Minibinder variants against a Vibrionaceae C-type lysozyme inhibitor domain-containing protein

The target was a C-type lysozyme inhibitor domain-containing protein from Vibrionaceae.

Target sequence: MKRLLGVTMSASLLAACASPLPHQYACEDGQVFGAMVMSDYALIHVNDAEYELPRIRSASGAQYELEDGSVGLYTKGDDAMLVVGDLSFRECTLSR

Starting binder sequence: GILIVNLGGSRFIVDLKDAKERESKAYLSDTFSVIFDGKPHELLIEYSKEPRRPPDIKLFDKNDNVVLSSEEDYSIERINQ

In silico complex, binder last:
Amino acid sequence: MKRLLGVTMSASLLAACASPLPHQYACEDGQVFGAMVMSDYALIHVNDAEYELPRIRSASGAQYELEDGSVGLYTKGDDAMLVVGDLSFRECTLSR
Amino acid sequence: GILIVNLGGSRFIVDLKDAKERESKAYLSDTFSVIFDGKPHELLIEYSKEPRRPPDIKLFDKNDNVVLSSEEDYSIERINQ
């Protein structure tokens, strides 16, 4: 058997054992949402819905919005605000 | 109205009527087409809605690189008549 596949896949055991989890934010009024925040986009899990938000040009912090602006994540350091339609998740902080 | 924006030792004069506005529940932002170093750039002025804060400003080249930022030195003056 050639070594090409076996060697490469052995490194994945370390990555697979640490599957990426969404970051969790804790907000006002006990609200929470999950996120995976990347440099070019963010994934959001909230109220059994999932959103993929592209990064937009911003002057402060990192901002992620759907093109129509209906869902947005606005981060600065460990602080964030999430907007989903008419719902606002305010004063959110990244949980440890 | 007219804004005079000083950013990183450079001065930009823009008309609010020419702004490309973008609004969300968190921010109001204005983008202006400007000339910097003889080339087209975009000046982004971003206002936090809550809490209200001084604006954040960045200048972008055509490749979306940040050329100047309000994190250094800036001022904004609005001229109304």

All structures and binding changes were computed rather than measured, and reflect how a structure prediction model rated each variant's interface.

The first variant carried G38D, at a binder loop glycine with no steady target contact. It was a poorer predicted binder than the starting design, which remained the reference. It could not be placed confidently, and the contacts offered no explanation.

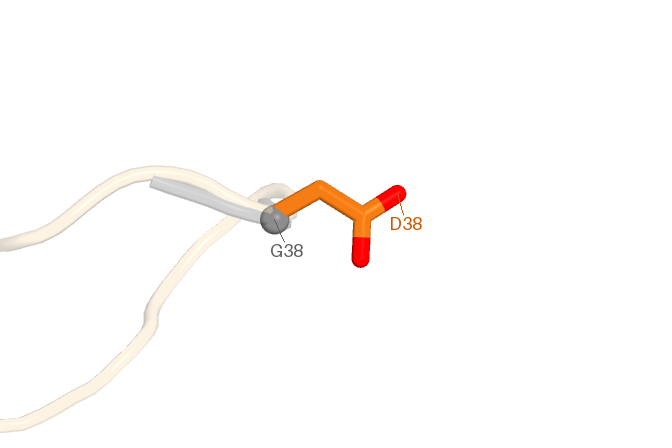
G38D overlaid on the reference pose, with the old side chain gray, the new one orange and no target residue (otherwise blue) near enough to draw. In every panel, a dashed line is a polar contact in that particular model; the discussion ignores those that don't recur across predictions.

D56I replaced a strand 6 aspartate lying against target Ala59 and Ser60. The calculation disfavored it. No reliable pose emerged, perhaps because a branched hydrocarbon suits this small, partly polar target loop poorly.

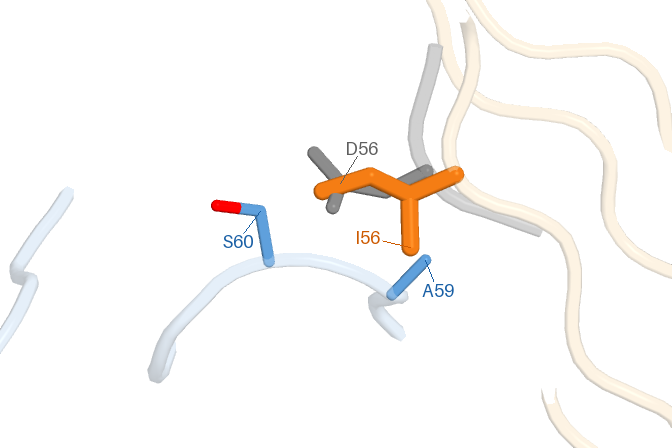
D56I beside target Ala59 and Ser60.

S24N altered a strand 3 serine that only grazed target Glu65 and Tyr74. The variant was more likely to bind, by the model, and became the reference. Asn24 hydrogen-bonded to target Glu65 and rested on Tyr74, suggesting that the longer amide spanned a gap that serine could not.

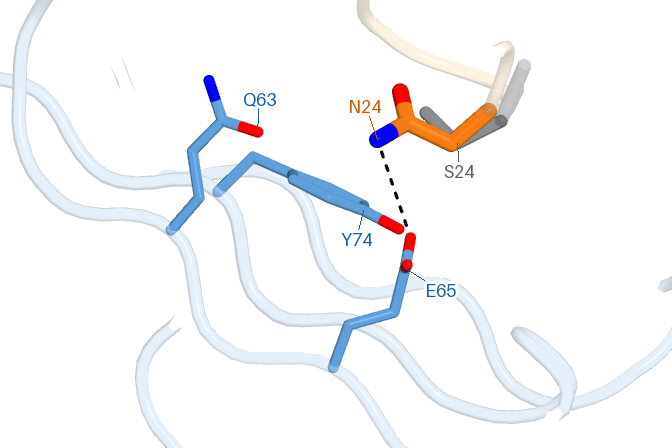
S24N with target Gln63, Glu65 and Tyr74.

I57V shortened a strand 6 residue in marginal contact with target Ala59. It was predicted to be tolerated, without gain, and was not kept. Valine made the same faint contact, so the missing methyl group probably mattered little.

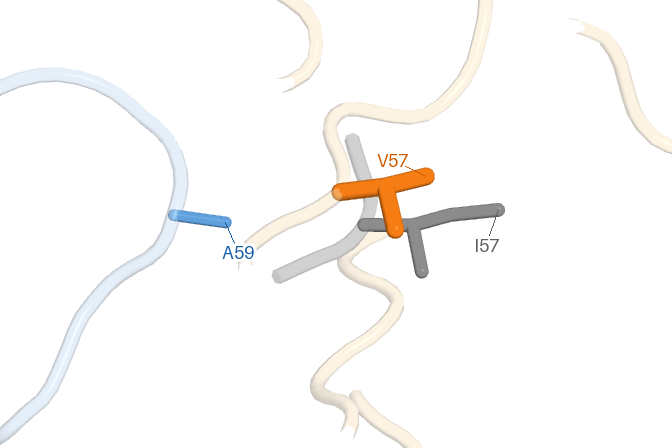
I57V near target Ala59.

F60Q removed a strand 6 ring that lay against target Arg57. This was predicted to be severely damaging. The model found no dependable arrangement, possibly because glutamine lacks the broad aromatic face on which an arginine can rest.

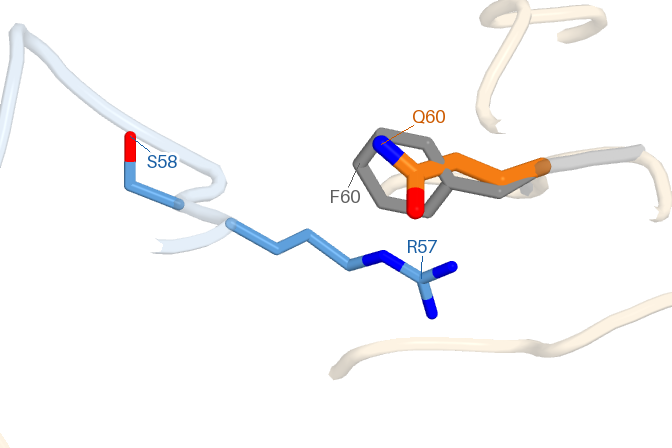
F60Q overlaid on the reference pose, with target Arg57 and Ser58.

F60Y added a hydroxyl to the same ring beside target Arg57. The calculation was indifferent, and Phe60 stayed. Tyr60 kept the arginine contact and hydrogen-bonded to the backbone of target Ser58, while binder Tyr27 and Glu46 gained contacts with target Ser60. These additions brought no benefit, pointing to the ring as the useful feature.

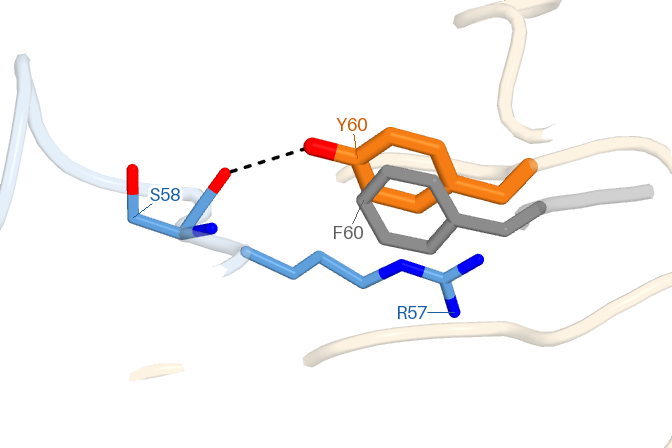
F60Y with target Arg57 and Ser58.

N24T and E42D together changed the asparagine touching target Glu65 and Tyr74 and a strand 5 glutamate salt-bridged to target Arg57. The pair was disfavored by the calculation and dropped. The pose became uncertain; both new side chains may have lacked reach, but their effects could not be separated.

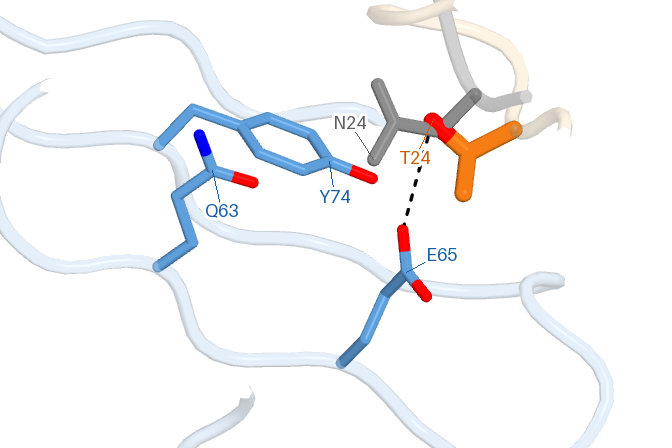
N24T with target Gln63, Glu65 and Tyr74.

L44M exchanged a strand 5 leucine seated on target Arg57, Ser58 and Ala59. A much better predicted binder resulted and became the reference. Met44 touched the same three residues, but binder Arg22 traded its salt bridge with target Glu65 for a hydrogen bond to the target Arg57 backbone, and binder Tyr27 and Glu46 gained contacts with target Ser60. Flexible, unbranched methionine may have let the target loop settle more closely.

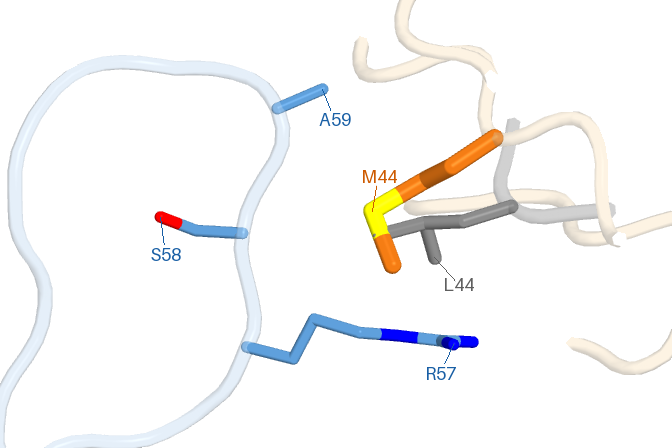
L44M against target Arg57, Ser58 and Ala59.

E46D shortened a strand 5 glutamate that lay along target Ser58 to Ser60, hydrogen-bonding to the target's Ala59 and Ser60 backbone and its Ser60 and Gln63 side chains. The model rated the variant far less likely to bind. No confident placement was found, and in this background aspartate may have been unable to sustain that network.

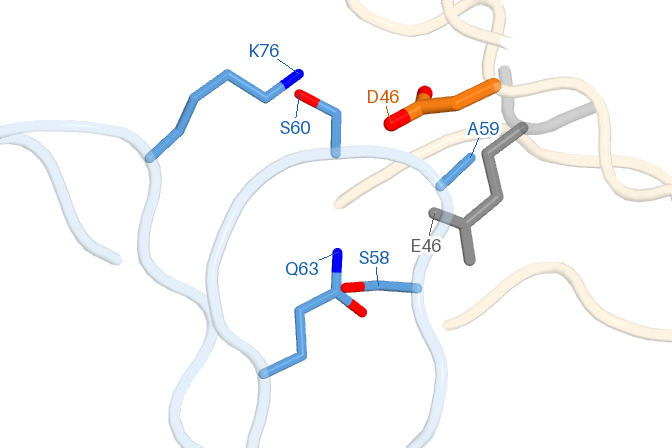
E46D with target Ser58, Ala59, Ser60, Gln63 and Lys76.

D56P replaced the aspartate on target Ala59 and Ser60, which by now also hydrogen-bonded to that serine and formed a salt bridge with target Lys76. The calculation strongly disfavored it. Proline preserved the packing but neither polar interaction, a plausible cause, and may also have distorted the strand. Binder Tyr27 gained a hydrogen bond to target Ser60 as binder Glu46 lost one, and binder Asp64 no longer packed against target Arg57.

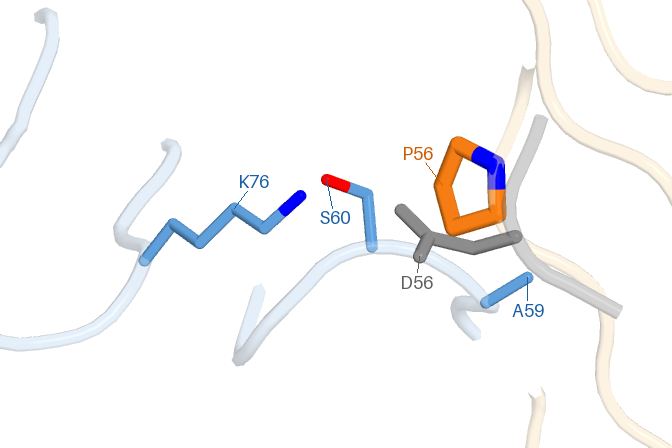
D56P with target Ala59, Ser60 and Lys76.

K25P changed a loop lysine that touched target Val83. It was predicted to be advantageous and was carried forward. Pro25 contacted both Tyr74 and Val83 of the target, although binder Asn24 lost its hydrogen bond to target Glu65. The nonpolar ring probably suited this hydrophobic patch and may have stiffened the loop.

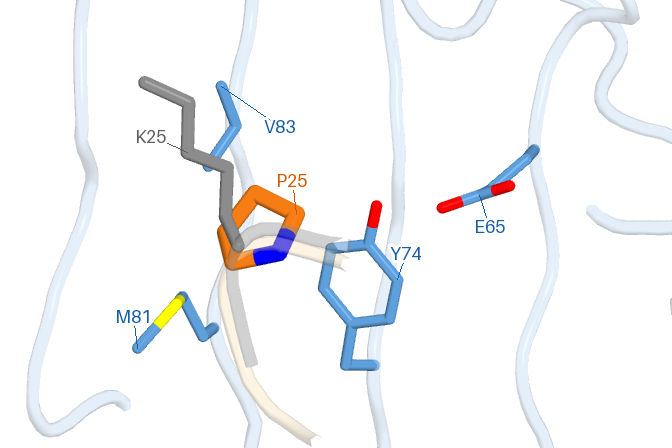
K25P with target Glu65, Tyr74, Met81 and Val83.

E46D was then made in the Pro25 reference, where the glutamate still hydrogen-bonded to the target's Gln63 and its Ala59 and Ser60 backbone. The variant was a far poorer predicted binder. It again lacked a reliable pose, so the proline apparently did not compensate for the shorter acid.

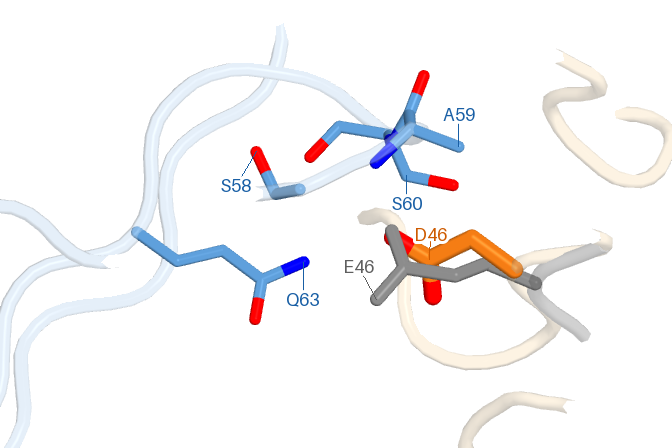
E46D overlaid on the reference pose, with target Ser58, Ala59, Ser60 and Gln63.

N24K replaced the asparagine that now hydrogen-bonded to target Gln63 and leaned on Tyr74. By the model, binding became less likely, and Asn24 was retained. Lysine kept both contacts, while binder Arg22 returned from the target Arg57 backbone to target Glu65. That shift may have contributed, as the lysine's own contacts did not explain the decline.

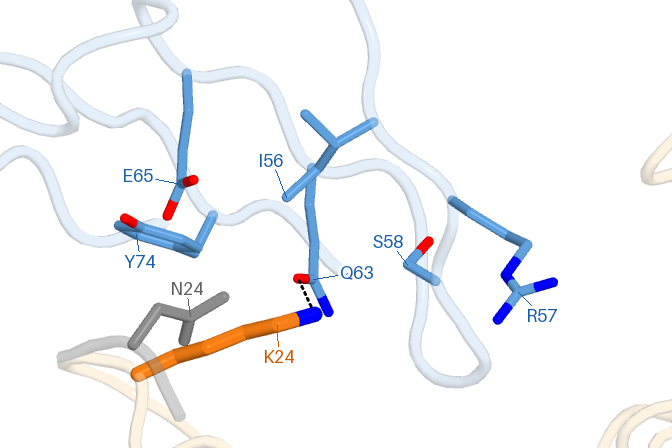
N24K with target Ile56, Arg57, Ser58, Gln63, Glu65 and Tyr74.

D30Q and E46D combined a mutation in strand 4, at a position without steady target contact, with shortening of the glutamate bonded to target Ala59, Ser60 and Gln63. The calculation favored this variant, which became the reference. Asp46 kept those hydrogen bonds, losing only the packing on target Ser58, and Gln30 made no steady contact. Because E46D alone had been damaging in the same reference, D30Q made the difference in this pairing, although it was never tested alone. The contacts did not show why; removal of a negative charge may have acted indirectly.

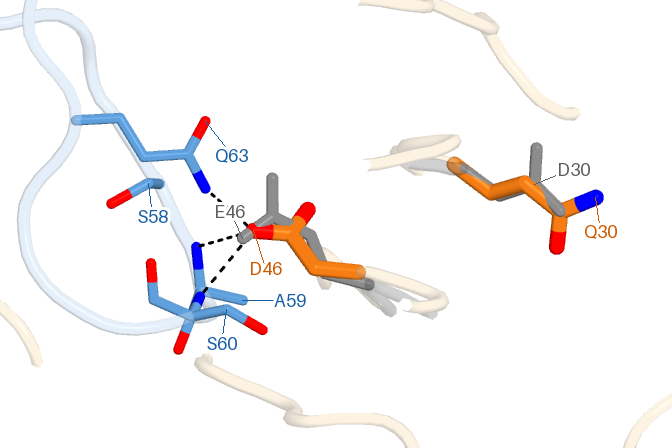
E46D and D30Q, with target Ser58, Ala59, Ser60 and Gln63.

M44Q put an amide in place of the methionine covering target Arg57 to Ala59. The prediction was essentially unchanged, and Met44 stayed. Gln44 hydrogen-bonded to target Arg57 and touched Ser58, so a polar bond from a similarly long side chain may have offset the reduced packing.

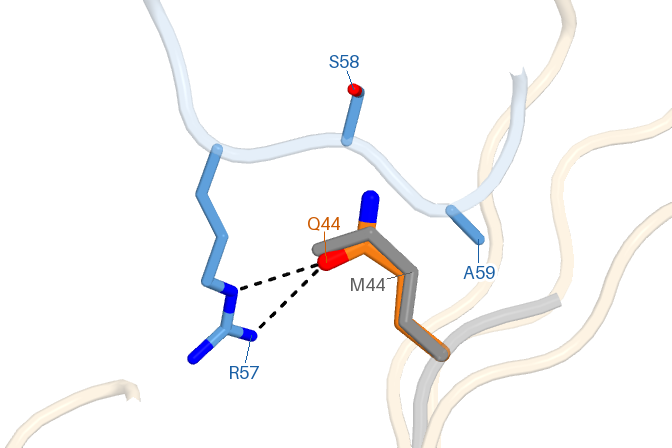
M44Q with target Arg57, Ser58 and Ala59.

D64Q neutralized a loop aspartate that lay against target Arg57 in a salt bridge. It was predicted to be tolerated, leaving the reference as it was. Gln64 only brushed the arginine, suggesting that this salt bridge was dispensable, perhaps because binder Glu42 supplied another.

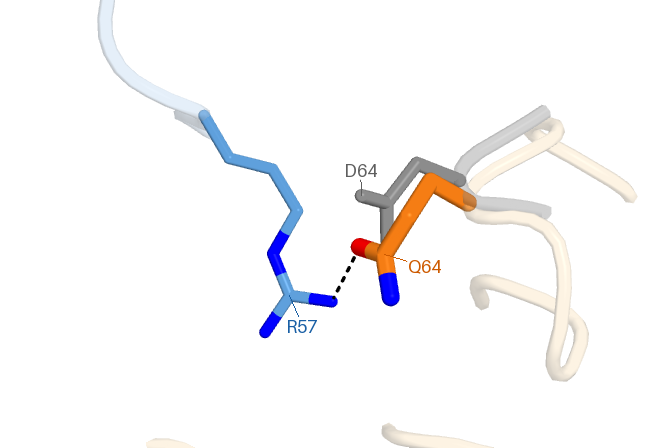
D64Q near target Arg57.

The best design overall carried S24N, K25P, D30Q, L44M and E46D. It was a much better predicted binder than the start and had a confidently modelled interface.

Final binder sequence: GILIVNLGGSRFIVDLKDAKERENPAYLSQTFSVIFDGKPHELMIDYSKEPRRPPDIKLFDKNDNVVLSSEEDYSIERINQ

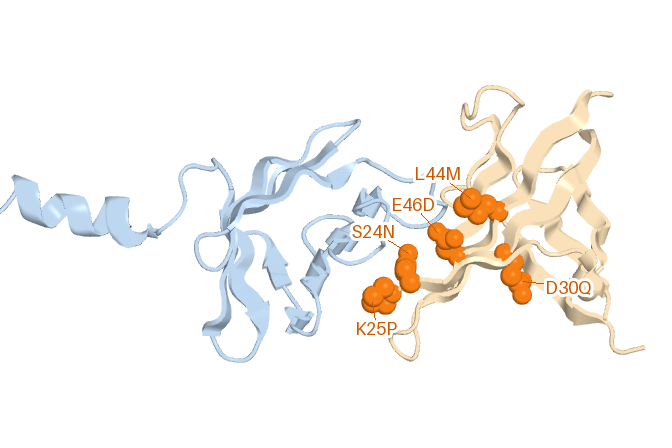
The final complex, with the target pale blue, the binder pale orange and side chains differing from the start as orange spheres.

Taken together, the predictions favored a binder that holds the target loop from Arg57 to Ser60. On the binder, this meant a long, flexible side chain at 44 (methionine or glutamine), an aromatic ring at 60, and aspartate at 56 facing target Ser60 and Lys76. An acid at binder position 46 engaged the loop backbone and target Gln63, with aspartate favored only alongside binder Gln30. On the target's strands, the model preferred binder Asn24 against Gln63 and Tyr74, and binder Pro25 against Tyr74 and Val83.

The predictions argued against losing the ring at binder position 60, isoleucine or proline at 56, lysine at 24, aspartate at 38, E46D alone, and N24T combined with E42D. Binder positions 57 and 64 accepted the modest changes tried.